Editing a minibinder against a bacterial SIS domain protein

The target was an SIS domain-containing protein from the Terrabacteria group: MAAGLALVAAYRAGGKLLIFGNGGSAADSQHIAAEFVGRFYLERRALPAMALNVNSSAVTAIGNDLGFDVVFARQLEAFGRVGDVAMGLSTSGDSANVVAGLRRARESGLVTVALVGASGGRMAAYADHLVTIPSTDTPRIQETHILLGHIWSEMVEVALFGTPTW

The starting design was a minibinder of 88 residues: SDDDDADPDDSDDTKDLKREFKKLYVKHMKRLILGILRALDLSDEEMEEKFEEDLKLVAEVARNLGLSEKSIEKIIARLREGYDEFKN

Backbone model:
């Protein structure tokens, strides 16, 4: 609930979503970002959202030159603005590069949201809003994360543009 | 509209957004759960068992999202109504 309110507040203030994770959580990050940049249910203006795994050149350059643990943190440094939302996804809560991303985002004045499994792990220390799923089974956690992503996408659309019309 | 999850300092806009979240939570969970039950070709007994397991997860996730026990009870009741209609 609080994570959806944070997204609404950020978009109302002209901010953006920066979203990141590894593996299946990287795919989830792209999926959720697409719902804002494209559309979910409403015909409306584009909303700024960016998954930090999608520029493979940046990911490989940062990983090779600076270390993979900072692949998201480096991009949050470059793209993050005060009042933006940084959303980190990790089923364990302990993915080093996601932890580093949230830490950097918080230091830079972004609102931080963590999507995790049953434990917040190391990410909990850097989350303004911690979203836990009561499971240790990665596929079930990720299914719930994307479901919440859809709920938040609709919540933002309704809050900014009114009820769906089609 | 229910305000079971309102804080004392919430603005009217915040209360509206909290109500909207709960409506959307029910909408999405109902569609997912019933859509899966329709696809799985389960016996009546298996279907009841899976639905009850799914309701437990819905309640736990809602609790972790900070919804009150009153809101969770209302959400569960609405999902049961949807399930009863689905069976008929």
């Amino acid at each position: 609930m609080a994570a959806g309110l944070a997204l609404v507040a950020a978009y109302r203030a002209g901010g953006k979503l920066l979203i990141f994770g590894n593996g299946g959580s990287a795919a989830d990050s792209q999926h959720i970002a697409a719902e804002f940049v494209g559309r979910f249910y409403l015909e409306r203006r584009a909303l700024p959202a960016m998954a930090l795994n999608v520029n493979s050149s940046a990911v490989t350059a940062i990983g090779n030159d600076l270390g993979f643990d900072v692949v998201f943190a480096r991009q949050l440094e470059a793209f993050g603005r005060v009042g933006d939302v940084a959303m980190g996804l990790s089923t364990s809560g302990d993915s080093a590069n996601v932890v580093a991303g949230l830490r950097r985002a918080r230091e830079s004045g972004l609102v931080t949201v963590a999507l995790v499994g049953a434990s917040g792990g190391r990410m909990a220390a850097y989350a303004d809003h911690l979203v836990t799923i009561p499971s240790t089974d990665t596929p079930r956690i990720q299914e719930t994360h994307i479901l919440l992503g859809h709920i938040w996408s609709e919540m933002v659309e309704v809050a900014l543009f009114g009820t769906p019309t089609w | 509209s229910d305000d079971d999850d309102a804080d004392p300092d919430d603005s009217d806009d915040t209360k509206d957004l909290k109500r909207e979240f709960k409506k959307l939570y029910v909408k999405h969970m109902k569609r997912l759960i019933l859509g899966i039950l329709r696809a799985l070709d389960l016996s009546d007994e298996e279907m009841e068992e899976k639905f009850e397991e799914d309701l437990k997860l819905v309640a736990e996730v809602a609790r972790n999202l900070g919804l009150s026990e009153k809101s969770i009870e209302k959400i569960i009741a609405r999902l049961r109504e949807g399930y009863d209609e689905f069976k008929n």

The site was largely helical and hydrophobic. The binder's first helix lay against the target's Met1, Leu5 and Val8 and along the stretch from Leu147 to Val158, forming salt bridges with Arg12 and Glu154. Its second helix reached the target's Thr132, Pro134, Thr144 and Leu148.

All structures and binding outcomes described here came from computer prediction, not from measurement. Each candidate carried one edit to the binder and was compared with the template, meaning the best design so far.

The first candidate carried E60F. Glu60, in the binder's second helix, rested against the target's Pro134. Predicted binding was weaker. Phe60 still met Pro134 but found no further partner. Aromatic rings often stack well on proline, yet here the ring apparently did not make up for the loss of a charged, readily solvated side chain.

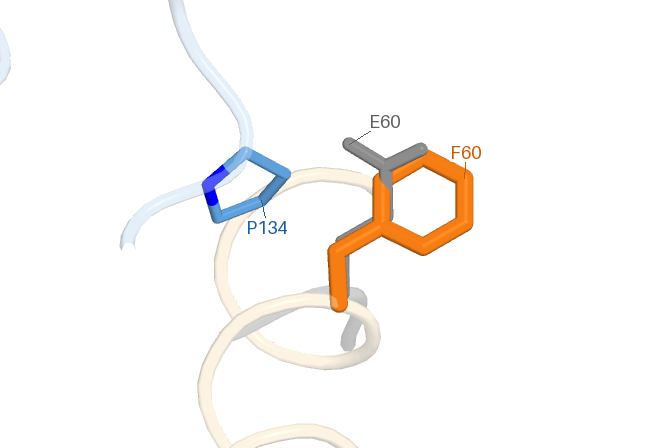
E60F beside the target's Pro134, with the old side chain in gray, the new one in orange and target residues in blue. The close-ups each come from a single predicted structure, whose polar contacts are dashed; only those that persist from model to model count as bonds in the text.

T14G removed the side chain of Thr14, which only grazed the target's Leu5 from the first helix. The edit was predicted to be harmful. Gly14 made no lasting contact with the target. Glycine also favors a flexible backbone, so a less stable helix may have mattered more than the small lost contact.

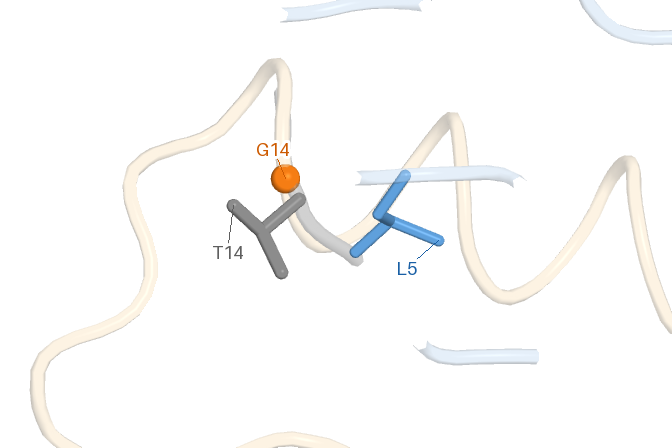
T14G and the target's Leu5.

K27F replaced Lys27, a first-helix residue that formed a salt bridge with the target's Glu154. The modelled interface deteriorated sharply. Phe27 had no steady partner, and the binder's His28 lost its packing against Phe40 and His150. New contacts from the binder's Leu17 to Ala159 and Leu65 to Val131 did not compensate. The position probably needed a positive charge facing the glutamate.

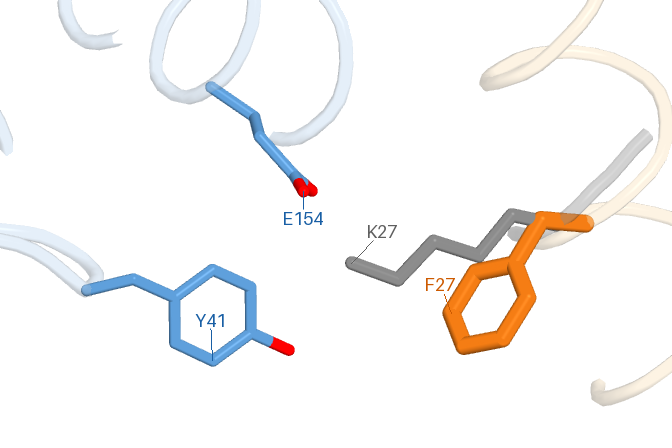
K27F with the target's Tyr41 and Glu154.

In L17K, lysine took the place of Leu17, which nestled against the target's Leu5 and Val8. This candidate was expected to be a much weaker binder. Lys17 touched Leu5 and Ala159 but left Val8, and its charge came close to the target's Arg12. Placing a charge in a hydrophobic patch, beside another of the same sign, was the likely cost.

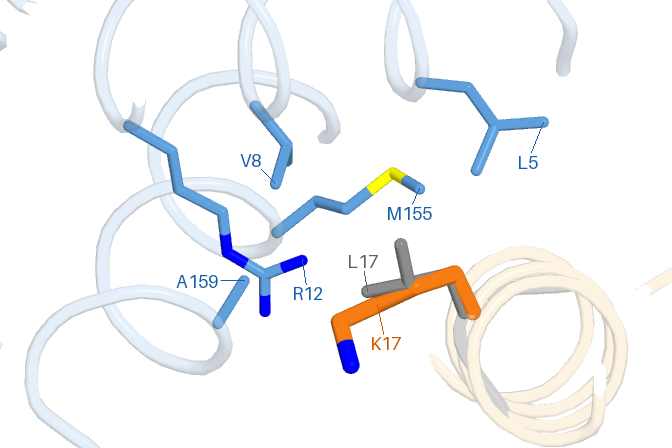
L17K among the target's Leu5, Val8, Arg12, Met155 and Ala159.

H28Y altered a first-helix histidine that lay against the target's Phe40, His150 and Ile151 and hydrogen-bonded to Glu154. The edit was predicted to be harmless, though it brought no gain and was not kept. Tyr28 preserved those interactions and added Leu147, while the binder's Val61 lost touch with Thr144. Either ring, with its hydrogen-bond donor, seemed able to serve.

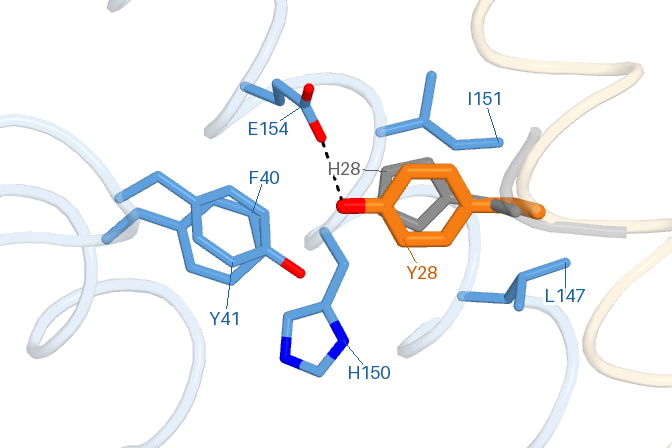
H28Y with the target's Phe40, Leu147, His150, Ile151 and Glu154.

Y25W enlarged Tyr25, which just brushed the target's Ile151 from the same helix. The candidate was predicted to bind worse. Trp25 did pack against both Leu148 and Ile151, but the binder's Val61 came away from Thr144. The bulkier ring may have disturbed the seating of the second helix, although the contacts alone did not settle the cause.

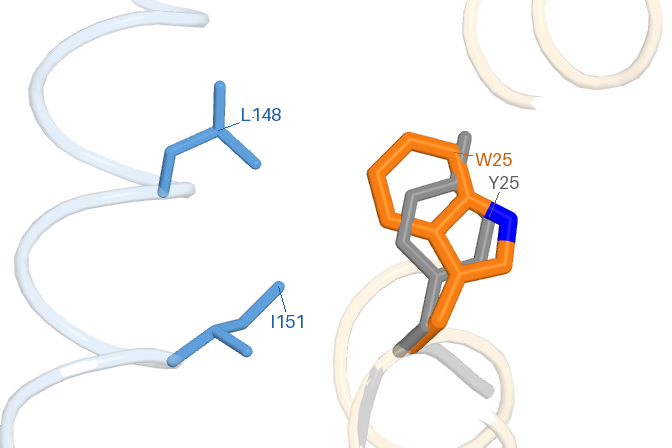
Y25W beside the target's Leu148 and Ile151.

F21I changed Phe21, whose ring sat among the target's Met1, Ile151 and Met155. The modelled interface deteriorated. Ile21 held the methionines but no longer reached Ile151, and the binder's Leu65 traded its packing on Leu148 for a backbone hydrogen bond with Met1. The smaller, branched side chain probably underfilled the space that the ring had occupied.

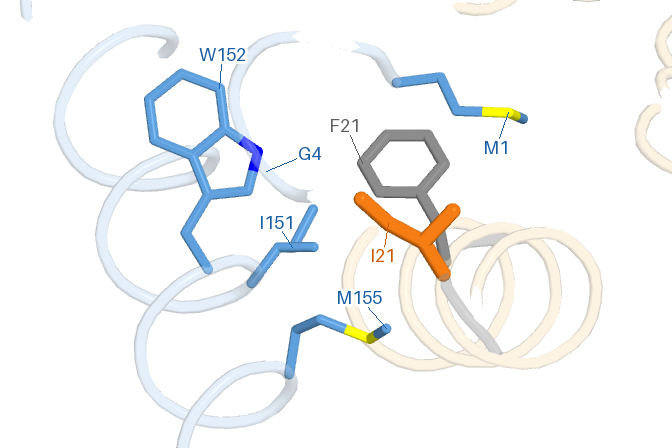
F21I with the target's Met1, Ile151, Trp152 and Met155.

D16W put tryptophan in place of Asp16, a first-helix residue with no steady target contact. Predicted binding was stronger, and this candidate became the template. Trp16 packed against the target's Val158, Ala159, Pro164 and Trp166 and hydrogen-bonded to Thr165. The binder's Asp12 also met Trp166, and Leu17 gained Ala159. With its broad nonpolar face and ring NH, tryptophan appeared well suited to drawing the target's C-terminal loop into the interface.

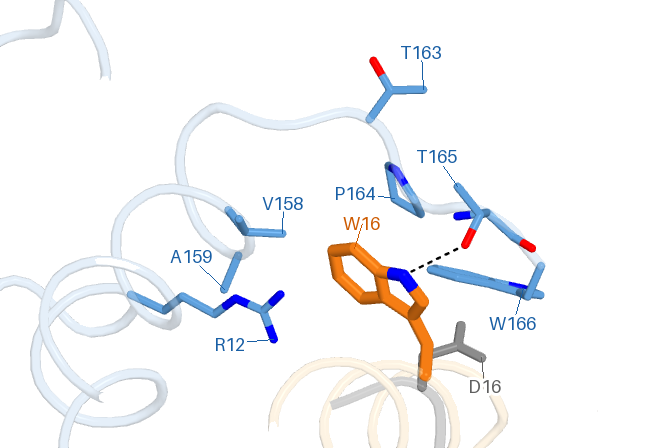
D16W with the target's Val158, Ala159, Pro164, Thr165 and Trp166.

On this template, D12P replaced Asp12, which now leaned on the target's Trp166 from the start of the first helix. Predicted binding was essentially unchanged, so Asp12 stayed. Pro12 kept the same contact, suggesting that it did not depend on charge. Proline is also more easily accommodated at the beginning of a helix than in the middle.

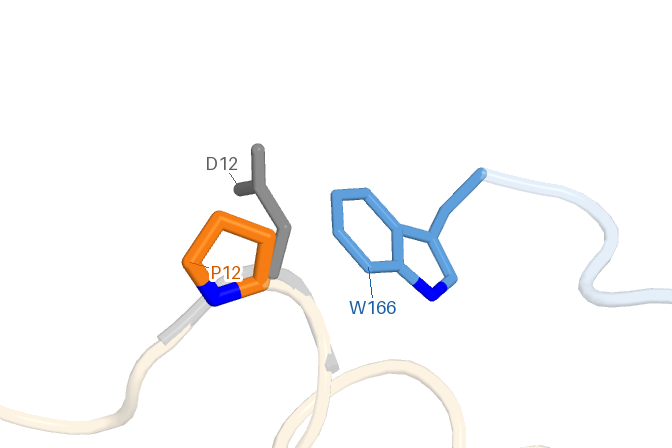
D12P next to the target's Trp166.

K27R returned to the lysine that paired with the target's Glu154. The candidate was predicted to bind about as well as the template, which was retained. Arg27 maintained the salt bridge. Elsewhere, the binder's Leu67 gained contact with Met1, while Asp12 lost Trp166 and Trp16 lost Pro164 and its bond to Thr165. Set beside K27F, this result suggested that positive charge mattered more than which residue supplied it.

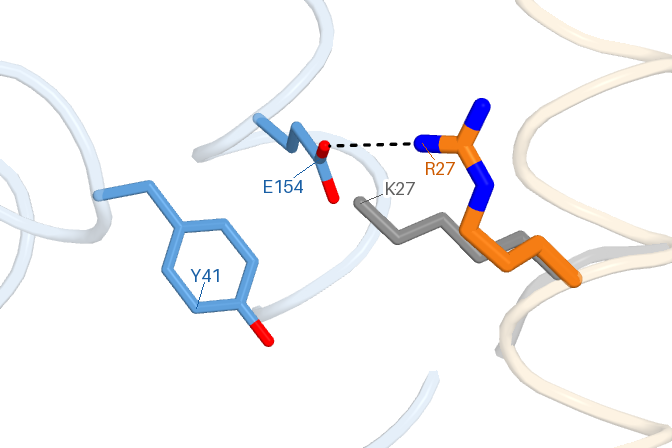
K27R with the target's Tyr41 and Glu154.

M29W replaced Met29, which lay on the target's Leu147 farther along the first helix. The modelled interface improved, and the edit joined D16W in the template. Trp29 covered Thr144 as well as Leu147, and the binder's Val61 gained Ile133, although Leu65 lost Leu148. The wide, rigid ring probably filled this part of the surface more completely than the slender methionine had.

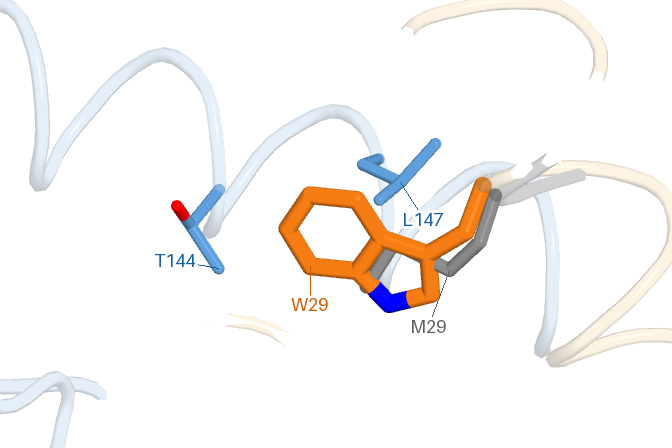
M29W against the target's Thr144 and Leu147.

K30L changed the neighboring Lys30, which had no regular partner on the target. The edit was predicted to be harmless but was not adopted. Leu30 made no steady contact either, and the binder's Leu32 slipped off Leu147. Added hydrophobicity presumably had little to offer where it did not meet the target.

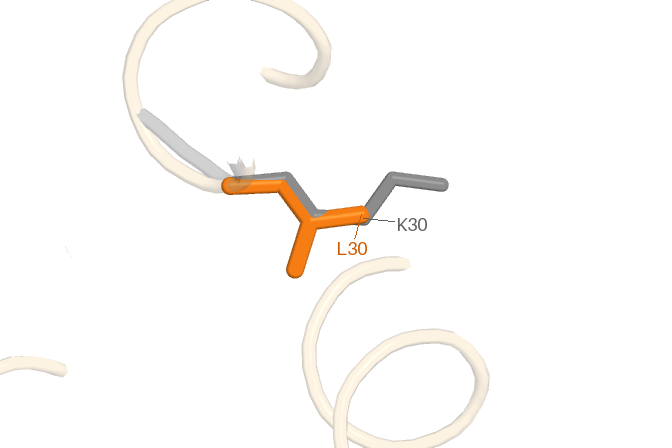
K30L, with no target residue close enough to be drawn.

E20V substituted valine for Glu20, a first-helix residue lying against the target's Val158. The modelled interface neither improved nor deteriorated, and Glu20 remained. Val20 touched Met155 as well as Val158. The extra packing may have been too modest to count, or offset by valine's poorer fit to a helical backbone.

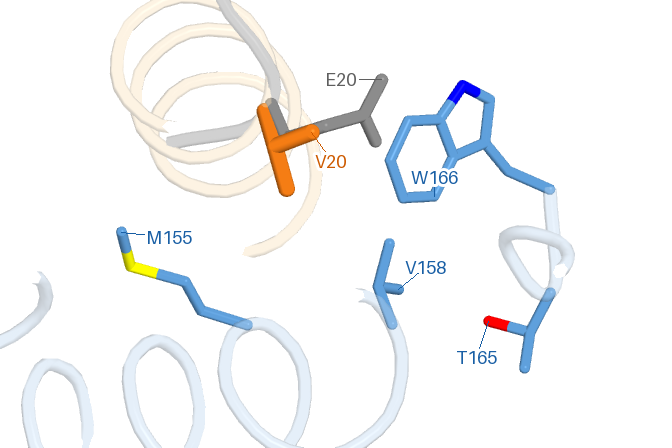
E20V near the target's Met155, Val158, Thr165 and Trp166.

E48A shortened Glu48, a second-helix residue that did not engage the target. Predicted binding stayed about the same, as did the template. Ala48 was likewise out of contact, and since alanine suits helices, the edit probably left the fold undisturbed.

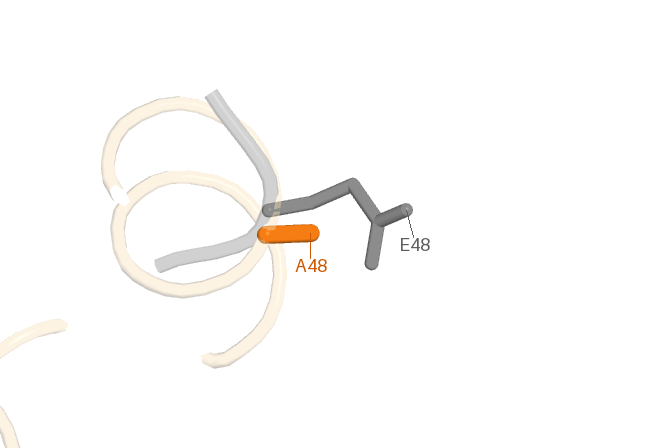
E48A, with no target residue near enough to show.

L40M exchanged Leu40, a first-helix residue without steady target contacts, for methionine. This candidate was expected to be neither a stronger nor a weaker binder and was set aside. Met40 also stayed clear of the target, so a swap between hydrophobic side chains of similar size apparently changed little.

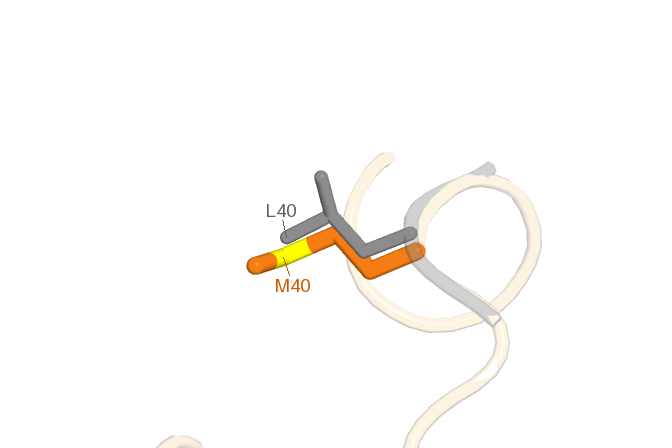
L40M, with no target residue within drawing range.

L24F introduced a ring at Leu24, which packed against the target's Glu154 and Met155 from the middle of the first helix. The edit was predicted to be very harmful and was rejected. Phe24 made no steady target contact, and the binder's Glu20 and Leu32 lost Val158 and Leu147, respectively. Losses on both sides of the edit suggested that the ring could not fit the leucine's place and had displaced the helix.

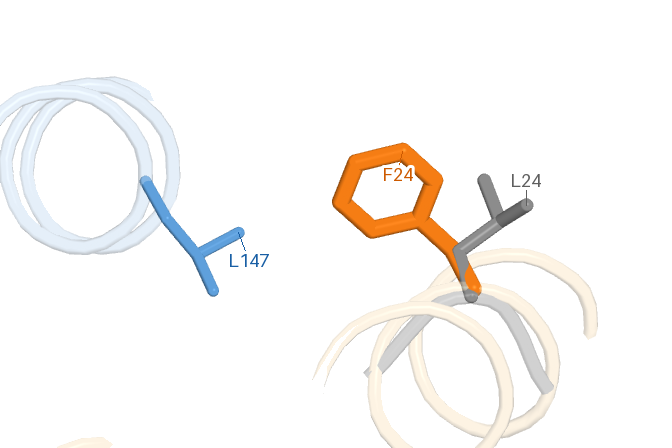
L24F with the target's Leu147, showing the old binder superimposed on the new pose.

The best design overall therefore carried D16W+M29W. It had a confidently modelled interface and was predicted to bind better than the starting design.

Its sequence was: SDDDDADPDDSDDTKWLKREFKKLYVKHWKRLILGILRALDLSDEEMEEKFEEDLKLVAEVARNLGLSEKSIEKIIARLREGYDEFKN

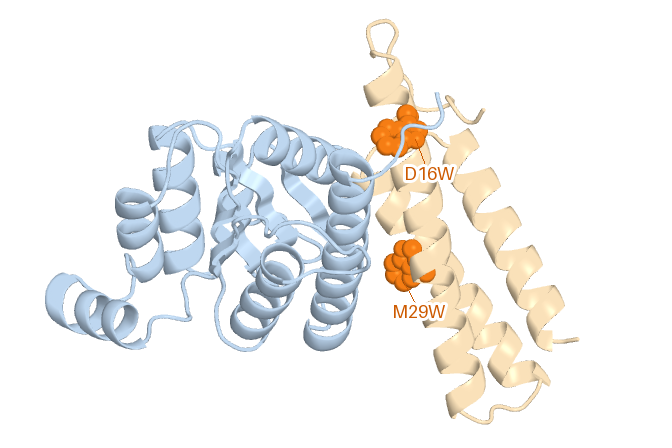
The final complex, with the target in pale blue, the binder in pale orange and the side chains that differ from the start as orange spheres.

For this target, the predictions favored a hydrophobic face on the binder's first helix, with each side chain sized to its place. Leu17 suited the patch at the target's Leu5, Phe21 the space among Met1, Ile151 and Met155, and Leu24 the surface of Glu154 and Met155. Tryptophan extended this face at position 16, toward the target's C-terminal loop, and at position 29, over Thr144 and Leu147. Near the target's Glu154, the predictions favored lysine or arginine at binder position 27 and a hydrogen-bonding ring, histidine or tyrosine, at 28. The second helix added packing around the target's Pro134 through Leu57, Glu60 and Val61, and hydrogen bonds to Thr132 through Asn64, though of these only Glu60 was varied.

The predictions disfavored a positive charge at binder position 17, a ring in place of the charge at 27 or 60, larger rings at 24 and 25, a smaller side chain at 21 and glycine at 14. Positions 12, 20, 30, 40 and 48 tolerated the edits tried without benefit. Added bulk was predicted to help only where it met more target surface and seemed to leave the surrounding interface largely in place.